Mutating a minibinder against a Streptomyces sporulation and cell division protein

A tryptophan sits in a helix near the C-terminal end of the target, a sporulation and cell division protein from Streptomyces, possibly represented here by just one domain. The binder was a helical protein of 94 residues.

Target sequence: MSIPSLPDQGMCPFGKDITVALFVKMILSSTEAVPLPARFVYDACQPYSVRLEFPHPDGDDVTRWVFARELLDAGLRRRVGEGDIRIWPPCRCCGRVDIRLLLCGTTGSALVAEPRRPLQEWLERTWEAVPPGKESALIDWDSAFQGLFP

Starting binder sequence: MSFEELLEIAEEAWEEFKKTGDMKAFIRYVRLLAQMLKIATKEEAKELLKMAKEALREYRKYYRKNNFPAGNKKYTIAFQLLKALADEAEEKLK

The predicted pose of the binder on its target:
């Protein structure tokens, strides 16, 4: 964990991100799943988004998925999703207690399962930091577009 | 520039995006709407809010119809910039 030392280095002026690190299960088949380290990251400079990151154990590479904070939050309670990301809540009928995410990339798809409670607690921290309806106040409109298309 | 001059340029960028799917044209459109909001009267801010909401609806349809590959990042960023613009227009109307 590193702390930014100087805000004038292009860092977000609202400080450090809000992160939860956890193990998810990558589901390979009906009978096989493997644990995978992951983290969910919220950065107030991108206040409408969350990132799901899978650090590579042998390298510096990180696989990243970016999607709406609202979508993840809704997925804790009901089946949601569009395009590349679909989310299923726990199923009380069958006793499944995890959250499932289907991540569809250009090279294939991955189904991951993770515990609901740490994810819900992390989301609550993000809502405490940046409440609904307050996200737009954090947009620096003069610089918002620079990182997207130089 | 006047609100009307910016609007004409913004409409050209939107039409270019609709024809090509080029995210540069879409980002240019949103940037122009943000510039227009800075100088907008309350009545013009009402118009901008309608434009942003319509753009969100059309972008969702266009994205879904064209099945943009690996486009979750592009969809999310573009959607959130339009959502932020709509939120700022609503704030100006208060």
């Amino acid at each position: 964990m590193s702390i930014p030392s100087l805000p004038d280095q292009g860092m977000c002026p609202f400080g450090k991100d809000i992160t939860v690190a956890l193990f998810v299960k990558m589901i390979l088949s009906s009978t096989e799943a493997v644990p995978l380290p992951a983290r969910f990251v919220y950065d107030a400079c991108q206040p409408y988004s969350v990132r799901l990151e899978f650090p590579h154990p042998d390298g510096d590479d990180v696989t990243r998925w970016v999607f709406a904070r609202e979508l993840l939050d809704a997925g804790l309670r009901r089946r949601v999703g569009e395009g590349d990301i679909r989310i299923w809540p726990p199923c009380r009928c069958c006793g499944r207690v995890d959250i499932r995410l289907l991540l569809c990339g250009t090279t294939g798809s991955a189904l991951v399962a993770e515990p609901r409670r740490p994810l819900q607690e992390w989301l609550e921290r993000t809502w405490e930091a940046v409440p609904p309806g307050k996200e737009s106040a954090l947009i620096d409109w003069d610089s918002a577009f620079q990182g997207l298309f130089p | 520039m006047s609100f009307e001059e910016l609007l004409e340029i913004a409409e050209e960028a939107w039409e270019e995006f609709k024809k090509t799917g080029d995210m540069k044209a879409f980002i240019r459109y949103v940037r122009l709407l943000a510039q227009m909001l800075k100088i907008a009267t309350k009545e013009e801010a009402k118009e901008l809010l309608k434009m942003a909401k319509e753009a969100l609806r059309e972008y969702r349809k266009y994205y879904r119809k064209n099945n943009f590959p690996a486009g979750n990042k592009k969809y999310t960023i573009a959607f959130q910039l339009l959502k932020a613009l709509a939120d700022e227009a609503e704030e100006k109307l208060k």

That tryptophan is Trp141, and the target's Ala144, Phe145 and Leu148 follow it in helical structure. All structures and binding effects described here were computed, not measured. Each mutant was compared with the parent sequence, meaning the best design up to that point. The starting binder had no reliably predicted position on the target.

Changing asparagine 72 to lysine, in a binder loop, was predicted to be harmless. The mutation replaced a neutral amide with a long, positively charged side chain, but neither version settled convincingly on the target. The parent sequence stayed as it was.

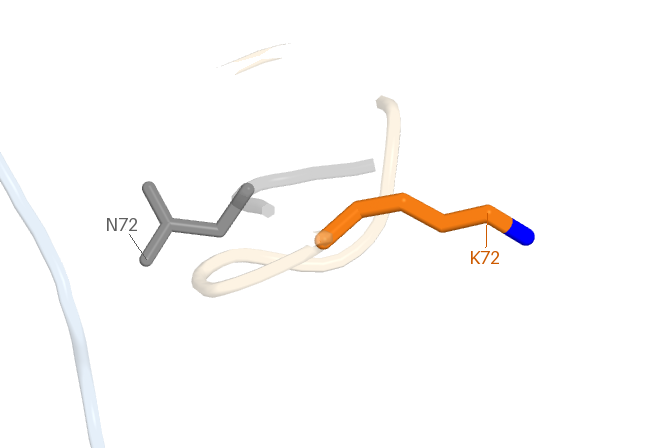
Asparagine 72 to lysine, with the old binder laid onto the new pose, the old side chain gray and the new one orange; target residues, blue in these close-ups, are too distant to be drawn here. Dashes in these pictures mark polar contacts in a single prediction; a bond that most other predictions lack is treated as absent in the text.

Alanine 84 to methionine, in the binder's fourth helix, was expected to reduce affinity. A methyl group became a long, flexible hydrophobic chain. With the binding geometry uncertain both before and after, no contact could explain the decline, and alanine was kept.

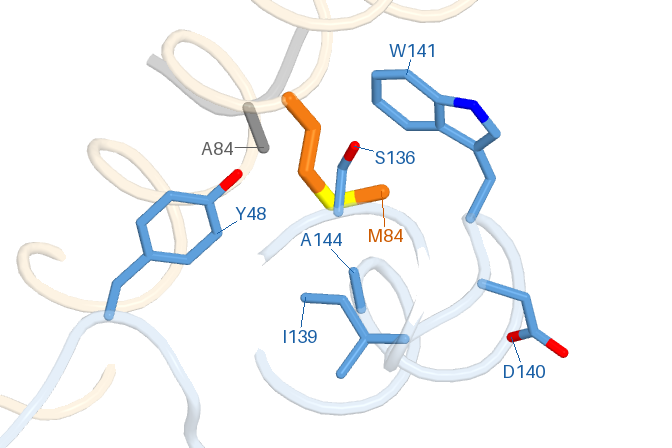
Alanine 84 to methionine, with target Tyr48, Ser136, Ile139 and Trp141.

In the same helix, leucine 81 to tyrosine was predicted to be harmful. Tyrosine is bulkier and more rigid than leucine and carries a polar hydroxyl, but without a dependable model of the complex it was unclear which difference mattered. Leucine remained.

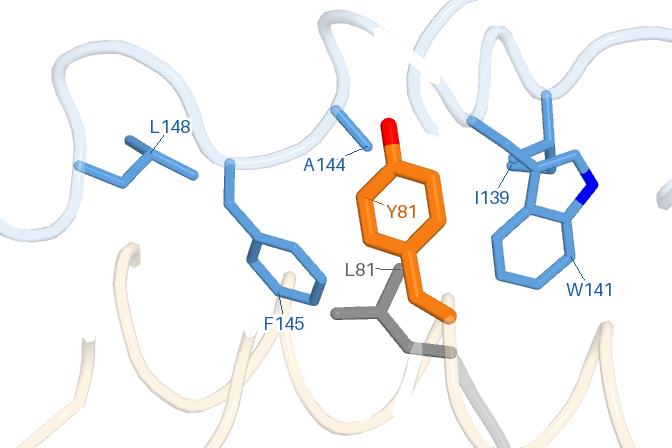
Leucine 81 to tyrosine, with target Trp141, Ala144, Phe145 and Leu148.

Mutating arginine 31 to alanine, in the second helix, left the expected affinity about the same. Removing the long charged side chain did not help the binder find a definite position, and the mutation was not adopted.

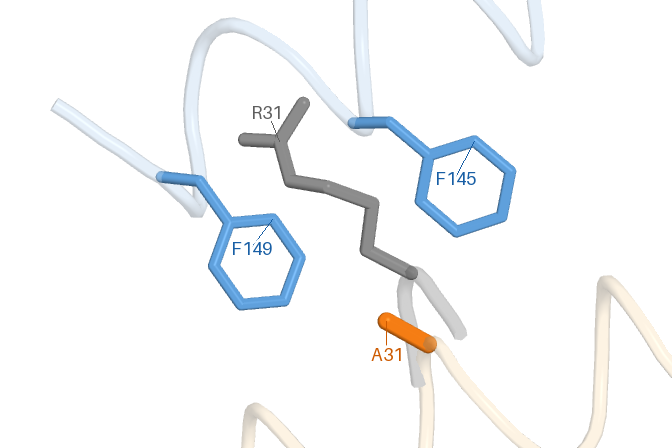
Arginine 31 to alanine, with target Phe145 and Phe149.

For glutamate 88 to glutamine, in the fourth helix, the prediction was that it was harmless. The mutation removed a negative charge while preserving the side chain's shape. The binder's placement stayed uncertain, and the parent sequence was retained.

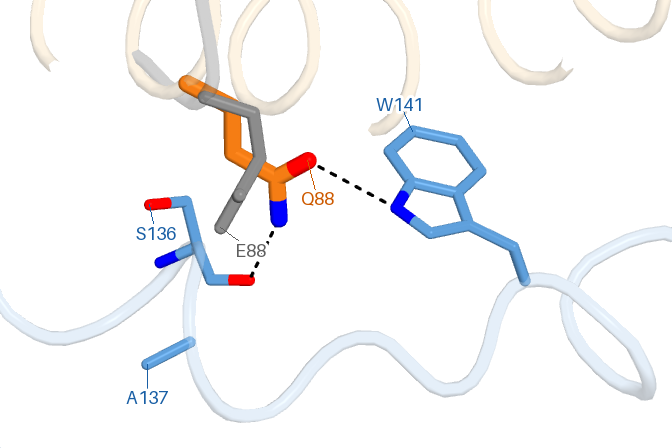
Glutamate 88 to glutamine, with target Ser136, Ala137 and Trp141.

Alanine 84 to glycine was predicted to make little difference. Removing this side chain thus fared better than enlarging it to methionine, although neither mutant had a trustworthy interface to examine. Alanine stayed.

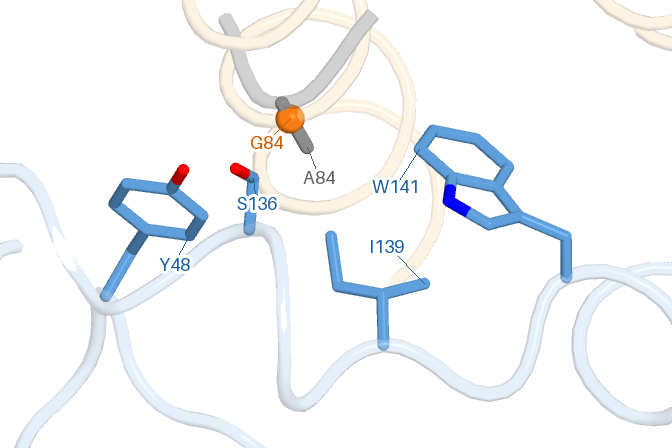
Alanine 84 to glycine, with target Tyr48, Ser136, Ile139 and Trp141.

Replacing valine 30 with tryptophan, in the second helix, was expected to reduce affinity. A large double ring took the place of a compact branched side chain. The complex was again too poorly defined to suggest a cause, and the mutation was dropped.

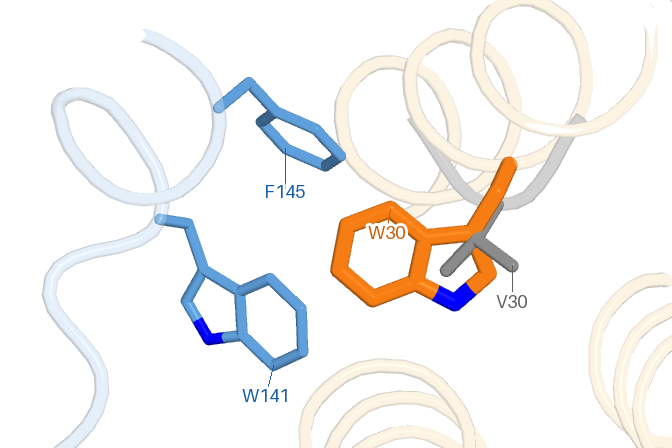
Valine 30 to tryptophan, with target Trp141 and Phe145.

Lysine 83 to methionine, in the fourth helix, was expected to enhance affinity greatly. For the first time the binder took up a well-defined position, with Met83 lying against Tyr48 in a target loop. Methionine has much of lysine's reach without the charged tip, so it could probably cover the aromatic ring without the cost of drawing a charge out of water. This mutant became the parent sequence.

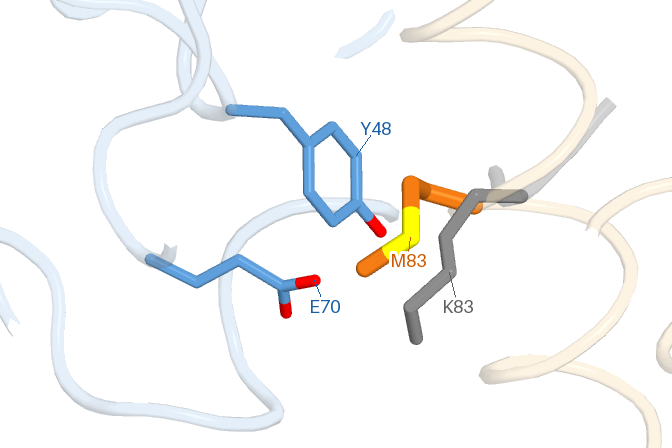
Lysine 83 to methionine, with target Tyr48 and Glu70.

Changing lysine 74 to glutamate, also in the fourth helix, was predicted to be harmful. Lys74 had rested against the target's Leu148, whereas glutamate made no lasting contact. The binder's second helix also engaged differently: Phe26 left Leu148, Val30 left Trp141 and Phe145, and Ala34 met Trp141. Lysine's long hydrocarbon stem likely suited the leucine better than a shorter, acidic side chain did. Lysine was kept.

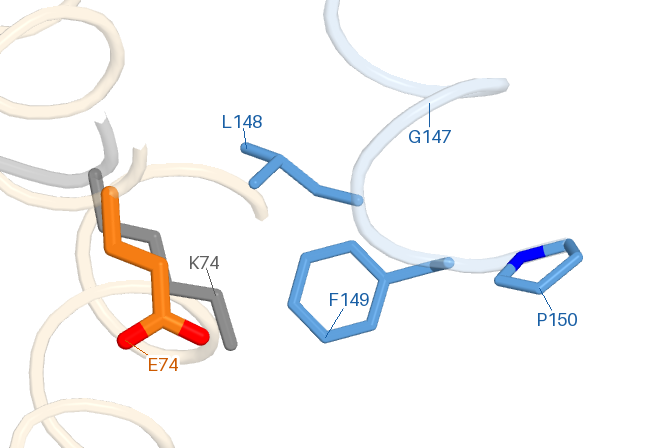
Lysine 74 to glutamate, with target Gly147, Leu148, Phe149 and Pro150.

Shortening glutamine 80 to asparagine, in the fourth helix, was predicted to be helpful. Gln80 had nestled against the target's Gln46 and Tyr48, forming hydrogen bonds to Ser49 and the backbone of Tyr48. Asn80 preserved all of this and added a hydrogen bond to Gln46. The binder's Phe79 also reached Ser49, while its Phe26, Val30 and Ala70 lost touch with target Leu148, Trp141 and Trp65, respectively. Being one carbon shorter apparently placed the amide better among its polar partners. The mutation joined Met83 in the parent sequence.

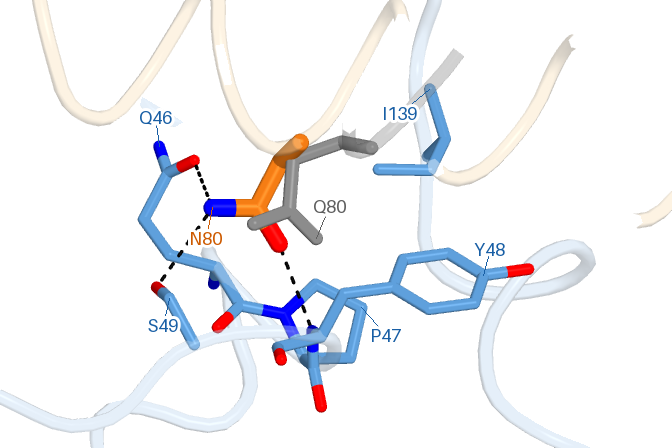
Glutamine 80 to asparagine, with target Gln46, Pro47, Tyr48 and Ser49.

Asparagine 80 to aspartate was expected to reduce affinity sharply. Aspartate kept the same packing and the bonds to target Ser49 and the Tyr48 backbone, but lost the hydrogen bond to Gln46. Elsewhere, the binder's Arg60 moved its salt bridge from target Glu82 to Asp84. Glutamine had also lacked the Gln46 bond, so the size of the loss probably reflected charge as well: a carboxylate is costly to shield from water and, unlike an amide, cannot donate a hydrogen bond. Asn80 stayed.

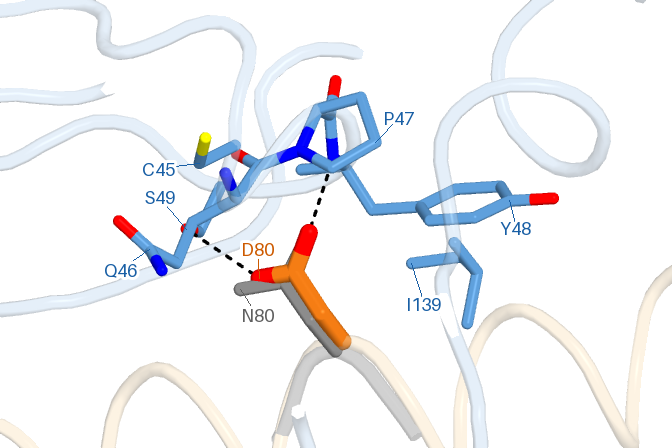
Asparagine 80 to aspartate, with target Gln46, Pro47, Tyr48 and Ser49.

The mutation of alanine 84 to glutamate was predicted to be very harmful. The binder's Ala84 had been tucked against the target's Tyr48 and Trp141, and with glutamate there the complex no longer had a reliable structure. The space by these two rings seemed too tight and nonpolar for a long acid. Limited room would also fit the earlier results, in which methionine fared poorly and glycine was tolerated. The mutant was discarded.

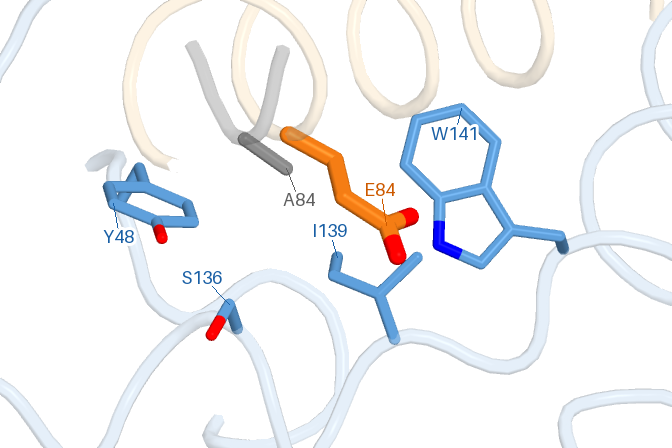
Alanine 84 to glutamate, with the mutant laid onto the earlier design's pose beside target Tyr48, Ser136, Ile139 and Trp141.

Valine 30 to tryptophan, now made in the parent sequence carrying Asn80 and Met83, was expected to reduce affinity. Both side chains touched the target's Phe145, so the larger ring won no new partner, and the salt bridge from binder Arg60 to target Glu82 disappeared. The extra bulk may have shifted the binder, though the local contacts explained little. Valine was retained.

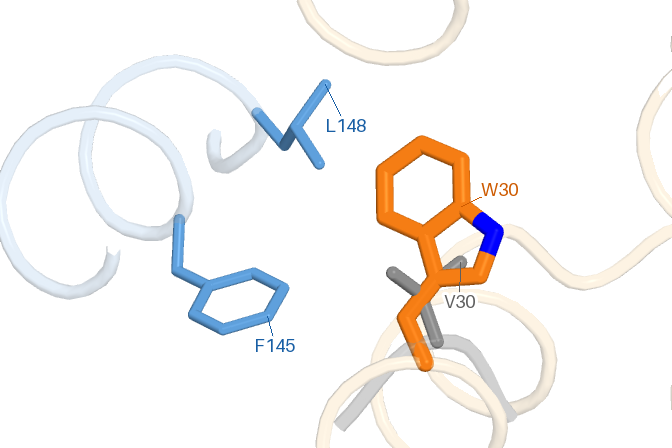
Valine 30 to tryptophan, with target Phe145 and Leu148.

Turning asparagine 80 to serine was predicted to be strongly harmful. Serine still touched the target's Tyr48 but made none of asparagine's hydrogen bonds and no longer reached Gln46. On the binder, Thr76 also lost Gln46 and Phe79 lost Ser49. A new contact from binder Tyr63 to target Gly83 did not compensate, nor did backbone hydrogen bonds from binder Ala70 and Ala84 to target Asp84 and Tyr48, respectively. Serine was probably too short to span the polar groups that the amide had linked, and asparagine was kept.

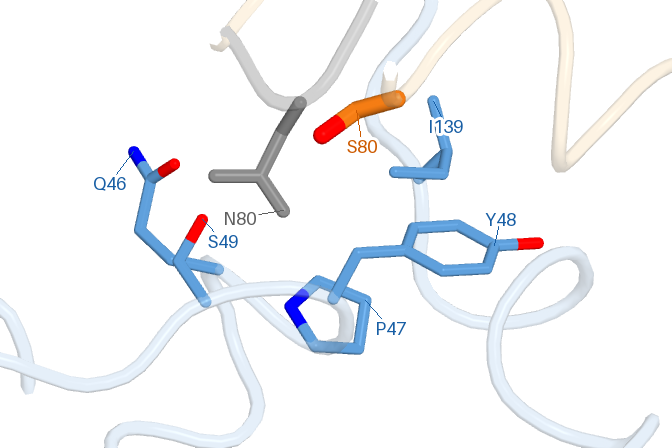
Asparagine 80 to serine, with target Gln46, Pro47, Tyr48 and Ser49.

In the loop before the binder's fourth helix, alanine 70 to serine was expected to enhance affinity. Alanine had made no persistent contact, and serine only grazed the target's Arg64 and Trp65. A hydroxyl may suit an exposed loop better than a bare methyl group, but such faint contacts did not account for the gain. Ser70 was carried into the parent sequence.

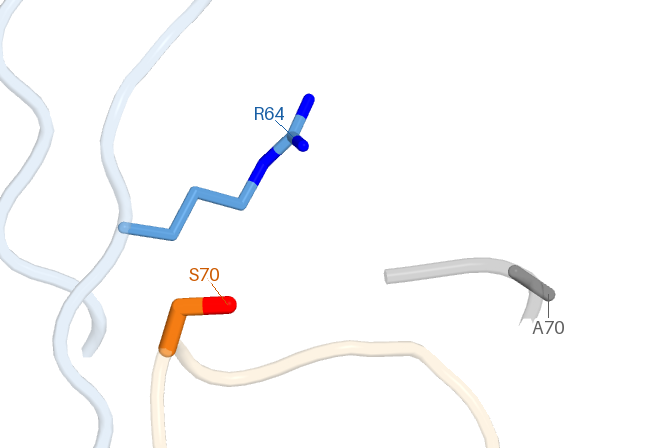
Alanine 70 to serine, with the old binder laid onto the new pose beside target Arg64.

Isoleucine 77 to threonine, in the fourth helix, was predicted to be harmful. Ile77 had covered the target's Ala144, Gly147 and Leu148, and threonine reached only Ala144 and Leu148. Though similarly branched, threonine is smaller and more polar, and it likely filled this hydrophobic stretch less well. Isoleucine stayed.

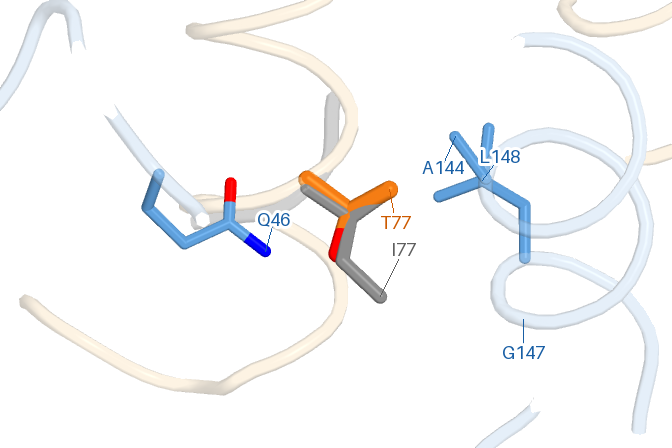
Isoleucine 77 to threonine, with target Gln46, Ala144, Gly147 and Leu148.

With methionine 23 changed to phenylalanine, in the second helix, affinity was expected to fall. The ring sat more firmly on the target's Leu148, which methionine had merely brushed, and binder Ala84 gained a contact with Ser136. However, the binder's Tyr75 and Phe79 came away from target Val66 and Phe67. Closer packing on one side may have tilted the binder off the target's strand on the other. The mutation was not kept.

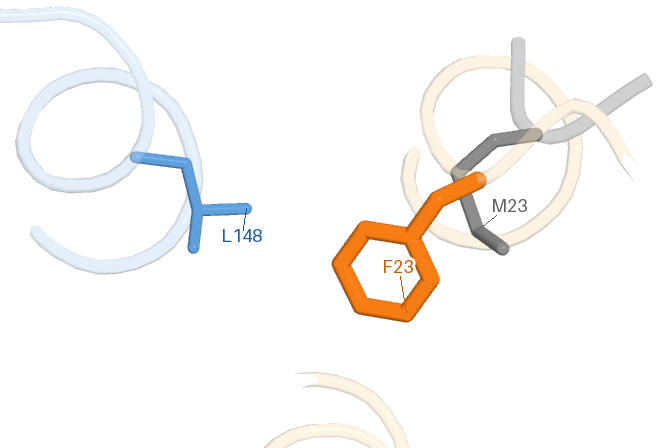
Methionine 23 to phenylalanine, with target Leu148.

Glutamate 88 to phenylalanine was predicted to be harmful. Glu88 had leaned on the target's Ser136, while phenylalanine instead met Ile3 near the target's N-terminus. The binder's Met23 and Phe26 gained contact with Leu148, and Val30 with Trp141, but Leu85 lost its hold on Trp141. Since glutamine had been tolerated here, albeit in a poorly placed binder, the bulky ring was a likelier cause than the missing charge. Glutamate remained.

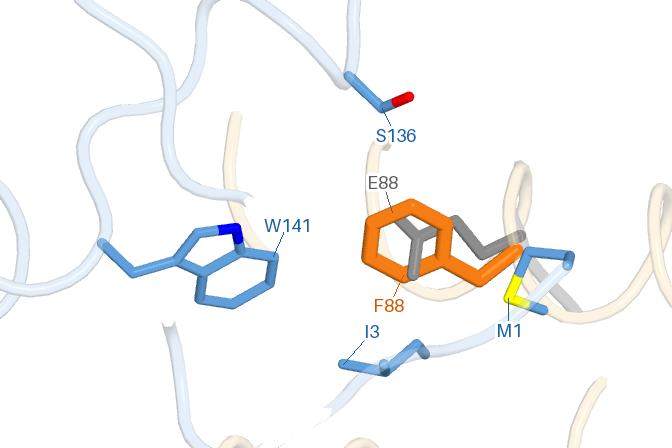
Glutamate 88 to phenylalanine, with target Met1, Ile3, Ser136 and Trp141.

The best design overall combined lysine 83 to methionine, glutamine 80 to asparagine and alanine 70 to serine. It had a confidently modelled interface and was predicted to bind far better than the starting binder.

Final binder sequence: MSFEELLEIAEEAWEEFKKTGDMKAFIRYVRLLAQMLKIATKEEAKELLKMAKEALREYRKYYRKNNFPSGNKKYTIAFNLLMALADEAEEKLK

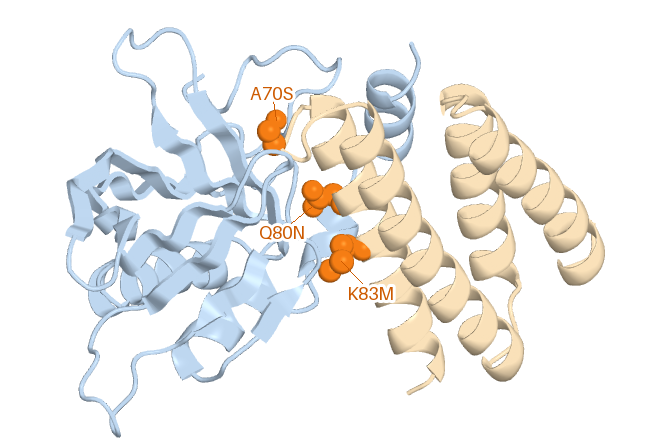
The whole final complex, with the target pale blue, the binder pale orange and the side chains that differ from the start as orange spheres.

The predictions favored a binder whose fourth helix carried most of the interface, spanning the target's Tyr48 loop and Trp141 helix. Beside the loop, they favored an uncharged, hydrophobic methionine at binder position 83 and a short neutral amide at 80, bonded to Gln46, Ser49 and the Tyr48 backbone. Position 84 called for a small side chain against Tyr48 and Trp141. Along the target helix, binder Ile77, Leu81 and Leu85 supplied aliphatic packing and the stem of Lys74 met Leu148, while Ile27, Val30 and Arg31 together covered Phe145, Leu148 and Phe149. Serine was preferred to alanine at loop position 70, for unclear reasons.

Other modelled contacts went untested by mutation. Binder Tyr75 and Phe79 lay along the target strand from Val66 to Ala68, Thr76 touched Gln46, and binder Arg60 and Arg64 formed salt bridges with target Glu82 and Asp84. Binder Asp87 was hydrogen-bonded to Tyr48, though close to the like charge of target Glu135.

The predictions argued against acidic side chains at binder positions 74, 80 and 84, against smaller polar replacements for Ile77 and Asn80, and against added bulk at 84. They also disfavored the aromatic residues tried at 23, 30, 81 and 88, even where a ring made new contacts.